# A nanobody against FeoA

The target was the Fe2+ transport system protein FeoA, from Gammaproteobacteria.

Target sequence: MTQTASLWNVTKGGKATVQSFVGISAIYLQRMREIGIDVGAEIICVNRPPFSAPRQFQICDGVFSLDKSIASSIQVSYA

Starting nanobody, numbered sequentially along the chain: QVQLQESGGGLVQAGDSLRLSCAASGRDIDYYTVGWFRQAPGKEREFVAASGFSTYYADSVKGRFTISRNNAKNTVYLQMNSLKPEDTAVYYCVAVDIFSASNYGSEDDYEYWGQGTQVTVSS

Here is the predicted structure of the unmutated complex.
């Protein structure tokens, strides 16, 4: 069993794999899937600005900003 | 690639309500963080509200203004209640890719701008 956590809490430089989604609207789930965020996707946290500003994550060859609410809806596991 | 058209501005009295609309064309608004900035005469543009994955409000409008979306009409609304003379300004609808916004309060984050609609609150 790997430990699961919220994507919001992944540290800078951390790699995590998407396990599930909790409490996300169907519209935003579709938008995330279009950029490659789905179960099994590997995500790297690349920047964590202070004061809970949106954090930046690398997915495939793109970097995307996710705010606390959406990143908290994504459950991940560490390798 | 998105074009924004504001409407609903006008002259009202203090304490009145007014609803601004921002009709989007070219692409669906669910790809964007869509928001509002305003500029009073002789002042800098200031952030009012934004709707992306979450909603955000400037402190000066919290509890009085509500931002909302109607995806079927591809339109974002700003409901402005308990209006004050200090709310007098040109209101601009703004948009940026929903995955690109890093500071909702910074005008430099927003790529697309409407032409603005005048709101005047008298007395």

All structures and outcomes here were computed, with a modelled interface deciding each comparison in place of an experiment.

## The CDR loops against FeoA's helices and loops

The first design put methionine in place of the nanobody's Asp30, lysine in place of Tyr31 and phenylalanine in place of Ser102. It was predicted to bind far more weakly than the starting design, with no reliable pose. In CDR1, Asp30 had rested against FeoA's Ile27 and formed a salt bridge with its Arg31, which Tyr31 also touched. Ser102, in CDR3, had only grazed the target. Trading an acid for a neutral residue and adding a positive charge beside the arginine may have hurt, but no single replacement could be blamed.

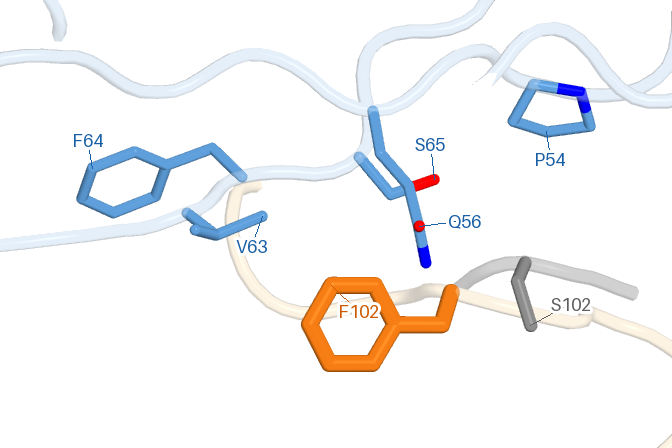
Phenylalanine in place of Ser102 near FeoA's Pro54, Gln56 and Ser65, with the old side chain gray, the new one orange and target residues blue. Only one of the repeated predictions is pictured each time, with dashes for its possible hydrogen bonds; the text follows the consensus of the predictions, so the two can differ.

Phenylalanine in place of Tyr31, made alone, scored far below the starting design. The tyrosine had lain against FeoA's Arg31, and the variant had no convincing placement. Phenylalanine keeps the ring and lacks only the hydroxyl, so that polar group seemed to matter, although the starting contacts did not show why.

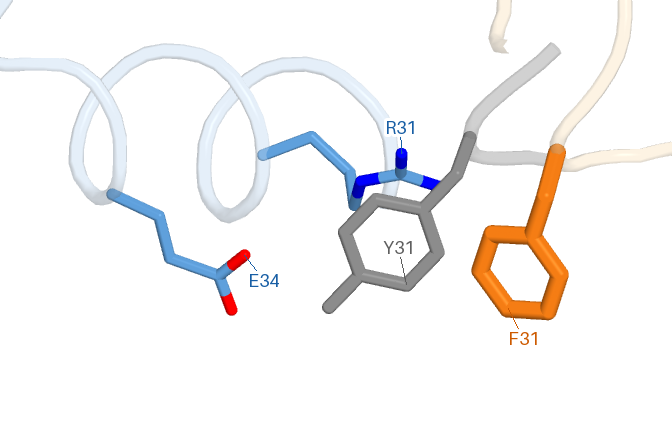
Phenylalanine in place of Tyr31, with FeoA's Arg31 and Glu34.

With isoleucine in place of Phe53 in CDR2, the nanobody was expected to be a much weaker binder. Phe53 had spanned FeoA's Tyr28, Asp67 and Ile70, and without it the pose became uncertain. Isoleucine is also hydrophobic, but its short, branched shape probably could not cover the same surface as a flat ring.

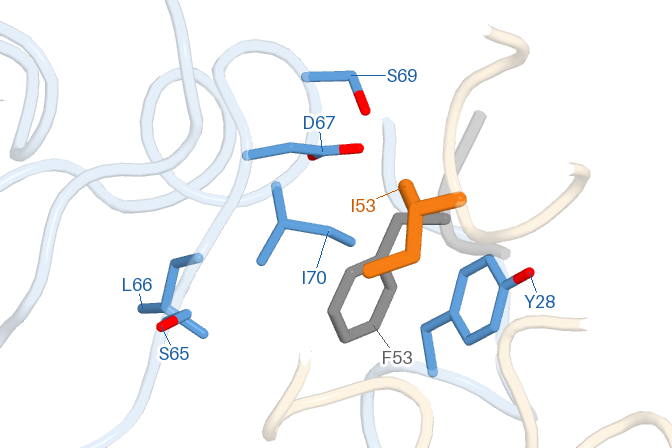
Isoleucine in place of Phe53, with FeoA's Tyr28, Asp67 and Ile70.

Glutamate in place of Tyr104 in CDR3 was predicted to bind far worse. The tyrosine had leaned on Pro54 in a FeoA loop, whereas the variant had no dependable pose. Glutamate offers little surface to a proline ring, and its charge may have been unwelcome near the target's Asp67.

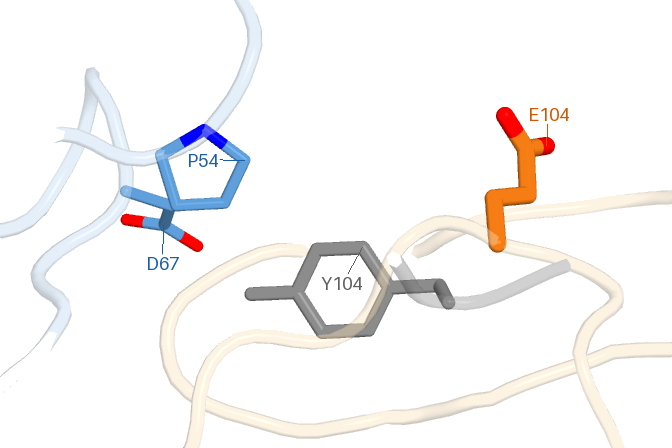
Glutamate in place of Tyr104, with FeoA's Pro54 and Asp67.

## CDR3 beside the strand at Ser65

Valine in place of Ala101 was predicted to bind more tightly, and this design became the running best. Both residues only brushed FeoA's Pro54 and Ser65, so the contacts did not explain the gain. Valine's branching may have steadied the loop in an extended shape.

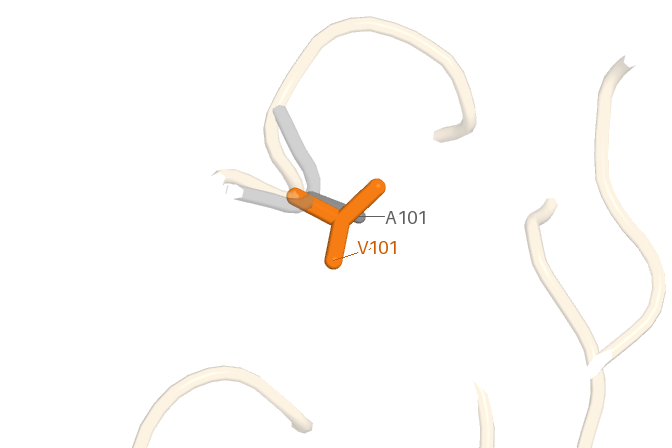
Valine in place of Ala101, with no target residue close enough to be drawn.

Histidine in place of the new Val101 scored far below the running best. Valine's light touch on FeoA's Pro54 and Ser65 gave way to an uncertain pose. Taken together, the variants suggested room for a compact hydrophobic group here, but not for a larger, polar ring.

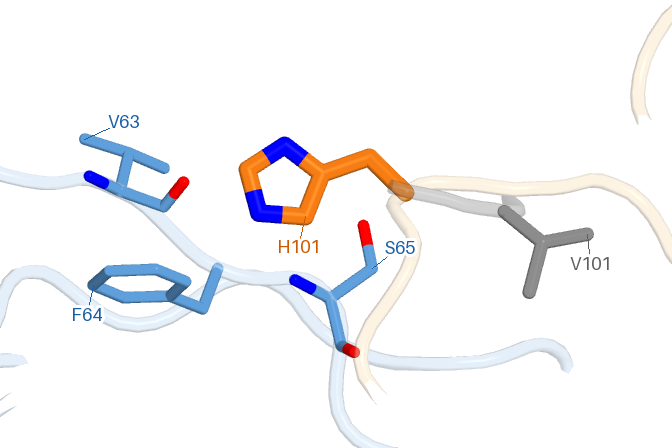
Histidine in place of Val101, with FeoA's Val63, Phe64 and Ser65.

## Around Asp67 and Tyr28

The design with arginine in place of Tyr56 in CDR2 was expected to be a far weaker binder. Tyr56 had hydrogen-bonded to FeoA's Asp67. Arginine could in principle pair with that acid, yet no credible complex emerged. Its long, flexible chain may have fitted less well than a ring, or its charge may have been repelled by the target's Lys68.

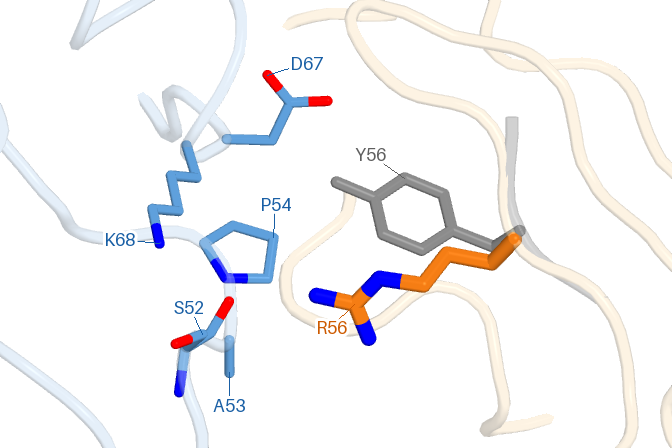
Arginine in place of Tyr56, laid onto the earlier design's pose, with FeoA's Pro54, Asp67 and Lys68.

Proline in place of the nanobody's Ser54 was predicted to bind much more weakly. In the running best, this CDR2 residue made a backbone hydrogen bond to FeoA's Asp67; the variant could not be placed reliably. Proline has no backbone NH to donate, and its rigid ring may have fitted poorly so close to the target.

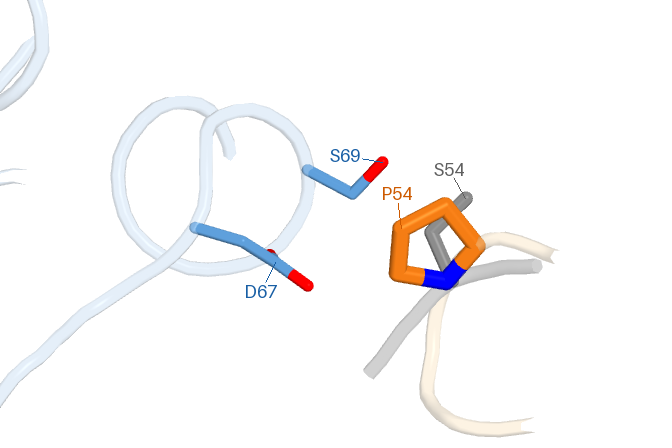
Proline in place of Ser54, with FeoA's Asp67 and Ser69.

Proline in place of Ile98 in CDR3 scored far below the running best. Isoleucine had nestled against FeoA's helical Tyr28, and the variant's pose was uncertain. Proline probably gave up hydrophobic reach while bending the backbone next to the nanobody's Phe99, which lay against the target's Arg31, Met32, Ile35, Phe64 and Leu66.

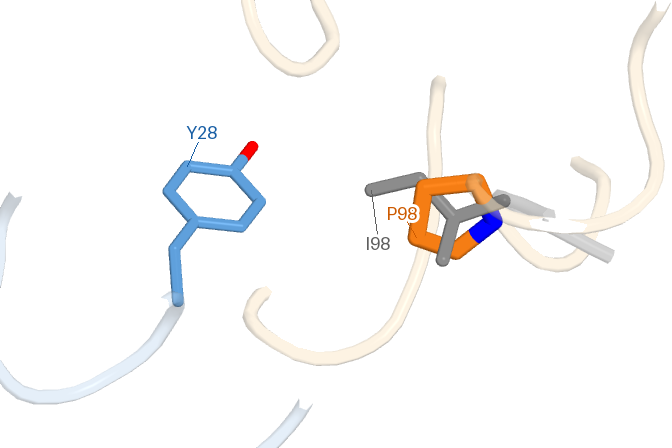
Proline in place of Ile98, with FeoA's Tyr28.

With leucine in place of Tyr104, the nanobody was predicted to bind far worse. In the running best, the tyrosine both touched FeoA's Pro54 and hydrogen-bonded to Asp67, while the leucine design had no trustworthy pose. Neither leucine nor glutamate supplies a ring and a donor hydroxyl, which suggested that this position needed the combination.

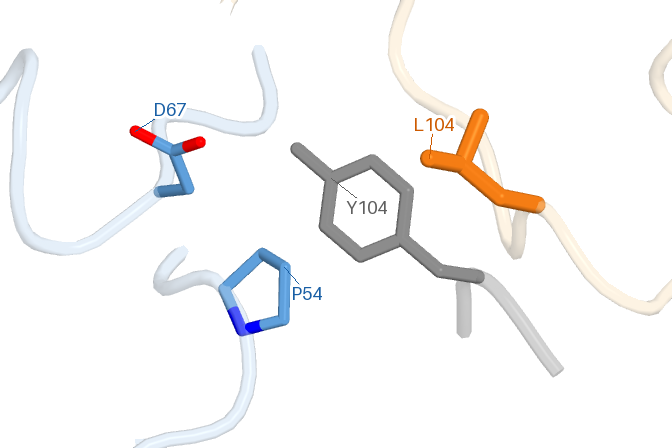
Leucine in place of Tyr104, with FeoA's Pro54 and Asp67.

Phenylalanine in place of Ser54 was expected to make a much weaker binder. Serine's backbone hydrogen bond to FeoA's Asp67 gave way to an unresolved pose. Unlike proline, phenylalanine keeps its backbone NH, so crowding and loss of the hydroxyl were likelier causes common to both.

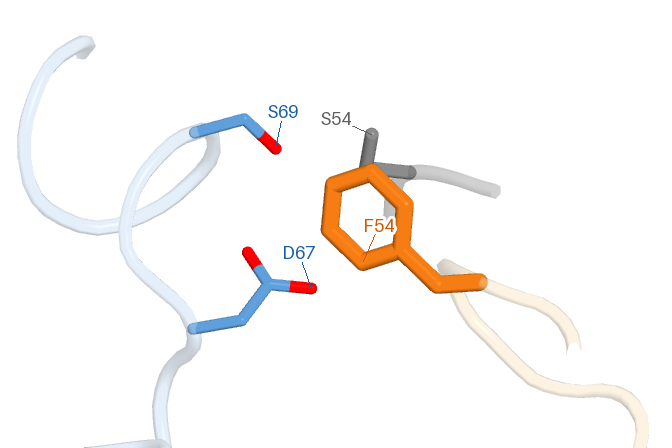
Phenylalanine in place of Ser54, with FeoA's Asp67 and Ser69.

## The helix at Arg31 and the rim of the interface

Serine in place of Asp30 scored above the running best and took over that role, with Val101 retained. Like aspartate, serine sat against FeoA's Ile27, but it made a hydrogen bond to Arg31 instead of a salt bridge. The charge pair was evidently dispensable. Exposed salt bridges often contribute little, because both partners must give up favorable contacts with water.

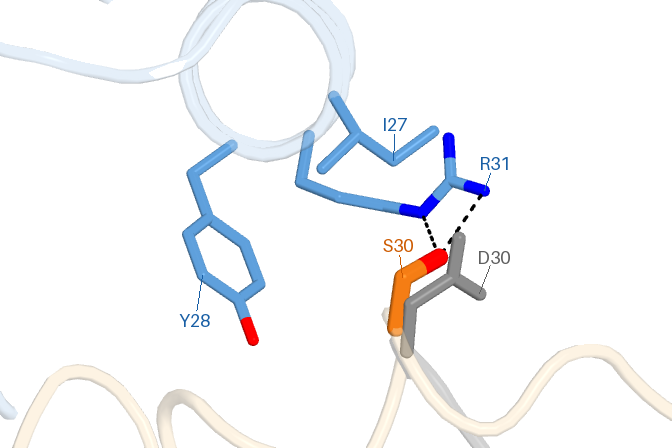
Serine in place of Asp30, with FeoA's Ile27, Tyr28 and Arg31.

Threonine in place of Ser102 was predicted to bind better and was carried forward. Serine had skimmed FeoA's Ala53 and Pro54; threonine also reached Gln56 and Ser65, though all these contacts were faint. The extra methyl group may have filled a little space at the rim while preserving the hydroxyl.

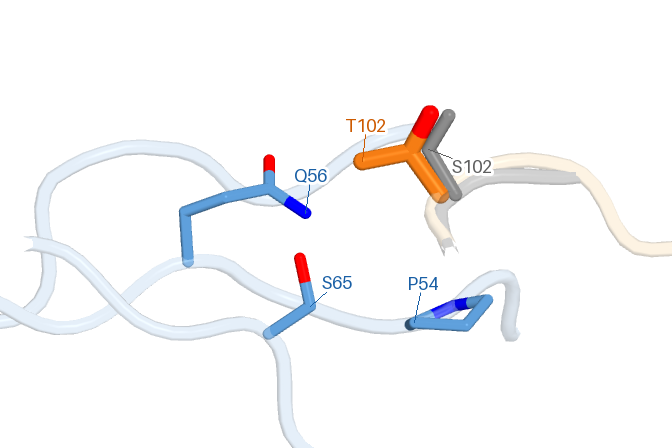
Threonine in place of Ser102, with FeoA's Pro54, Gln56 and Ser65.

## The residues facing Asp67, Tyr28 and Arg31

Histidine in place of Tyr56 scored about level with the running best, so tyrosine stayed. The shorter histidine only grazed FeoA's Asp67 where tyrosine had hydrogen-bonded to it, but the nanobody's Tyr104 gained a bond to that same acid. This exchange may have balanced the loss, and it suggested that arginine's trouble had involved more than a missing bond.

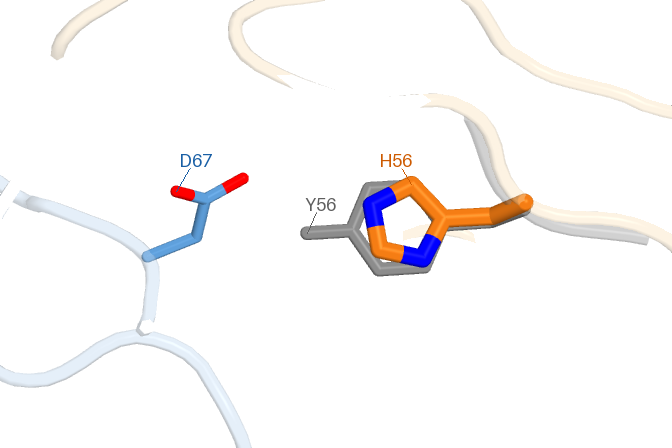
Histidine in place of Tyr56, with FeoA's Asp67.

The next design combined methionine in place of Val34, histidine in place of Tyr56 and leucine in place of Ile98. It was expected to be a stronger binder, and all three replacements entered the running best. Position 34, in CDR1, made no lasting target contact with either residue. His56 again gave up the bond to FeoA's Asp67, while Leu98 kept isoleucine's contact with Tyr28 and added Arg31.

Elsewhere, the nanobody's Ser30 gained a backbone hydrogen bond to Arg31, and Tyr104 bonded to Asp67 but left the target's Pro54. Histidine alone had changed little, so leucine's wider contact was a plausible contributor, but it could not be separated from an indirect effect of methionine or of the combination.

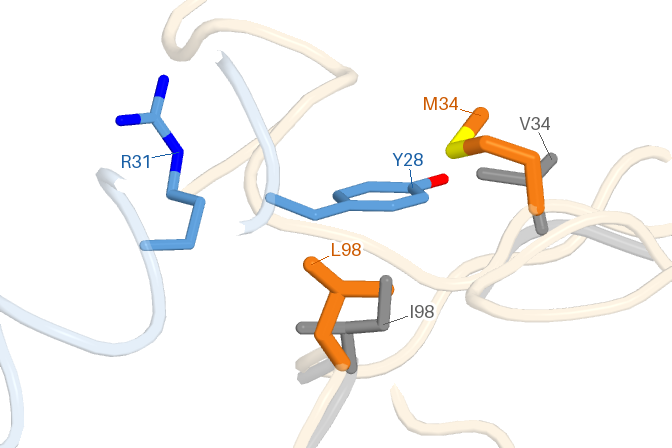
Leucine in place of Ile98 and methionine in place of Val34, with FeoA's Tyr28 and Arg31.

Restoring aspartate in place of Ser30 was predicted to bind about equally well, and serine was kept. Aspartate still touched FeoA's Ile27, but it lost serine's hydrogen bonds to Arg31 without recovering the salt bridge. The nanobody's Leu98 also lost contact with that arginine. These losses did not explain the tie, and serine's earlier advantage apparently depended on the surrounding sequence.

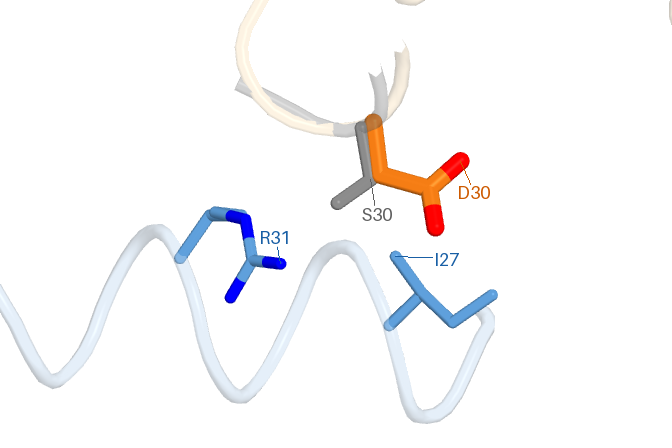
Aspartate in place of Ser30, with FeoA's Ile27 and Arg31.

## Beside Ser69 and Gln56

Threonine in place of Ser54 was predicted to bind far more weakly than the running best. It kept the hydrogen bond to FeoA's Asp67 and added contact with Ser69, so the contacts alone did not account for the drop. Every replacement tried here was bulkier than serine, which pointed to limited room even when a hydroxyl was retained.

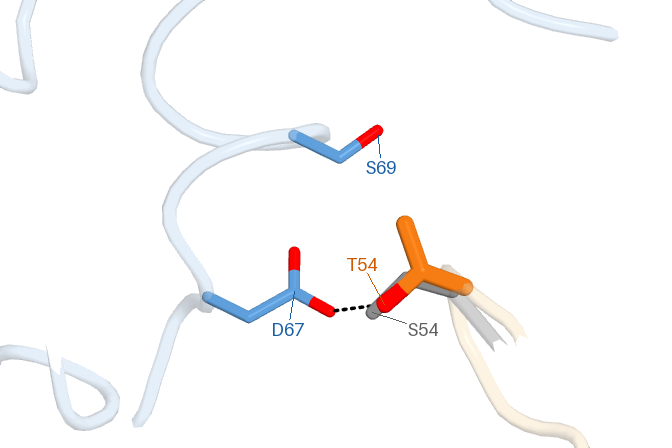
Threonine in place of Ser54, with FeoA's Asp67 and Ser69.

Leucine in place of Thr102 scored much the same as the running best, which kept threonine. Leucine settled against FeoA's Gln56 in exchange for threonine's faint contacts with Ala53, Pro54, Gln56 and Ser65, and the nanobody's Phe53 gained contact with Leu66. This rim position seemed to tolerate a larger hydrophobic group without rewarding it.

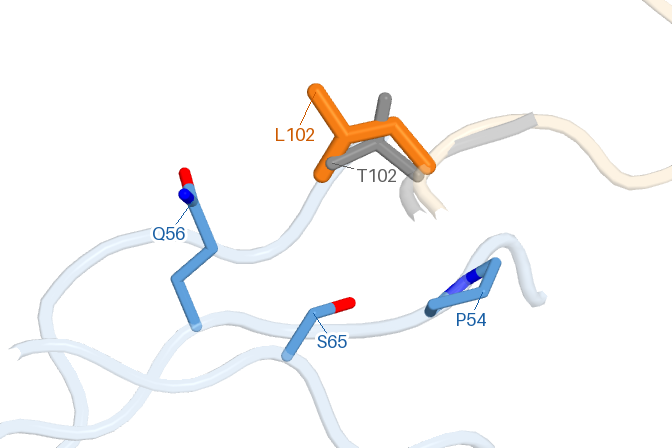
Leucine in place of Thr102, with FeoA's Pro54, Gln56 and Ser65.

## The complex as a whole

The best design overall carried Ser30, Met34, His56, Leu98, Val101 and Thr102. It was predicted to bind far more tightly than the starting nanobody, with a confidently modelled interface.

Final sequence: QVQLQESGGGLVQAGDSLRLSCAASGRDISYYTMGWFRQAPGKEREFVAASGFSTHYADSVKGRFTISRNNAKNTVYLQMNSLKPEDTAVYYCVAVDLFSVTNYGSEDDYEYWGQGTQVTVSS

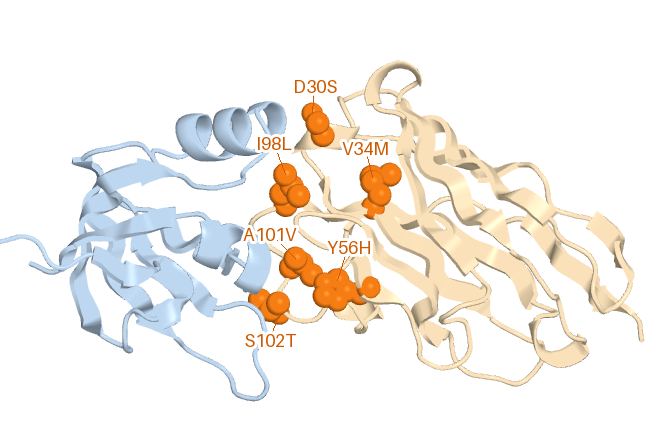
The whole final complex, with FeoA pale blue, the nanobody pale orange and side chains that differ from the start as orange spheres.

## What FeoA wants from a binder

The predictions favored an aromatic core. The nanobody's Phe53 covered FeoA's Tyr28, Asp67 and Ile70. Phe99, never replaced, lay against the target's Arg31, Met32, Ile35, Phe64 and Leu66 and paired backbone to backbone with Ser65. Backbone hydrogen bonds also linked the nanobody's Gly52, Phe53 and Val101 to FeoA's Tyr28, Ser69 and Ser65, respectively.

Polar contacts favored particular shapes. Binder position 31 preferred tyrosine, whose final hydrogen bond to FeoA's Glu34 offered a possible reason for the hydroxyl's importance. The target's Asp67 was best served by a small serine at 54 and a tyrosine at 104.

Around this core, the models favored serine or aspartate at binder position 30, tyrosine or histidine at 56, leucine or isoleucine at 98, valine at 101, and threonine or leucine at 102. They disfavored removing the rings at 53 and 104 or the hydroxyl at 31, adding bulk at 54, and placing arginine at 56, proline at 98 or histidine at 101.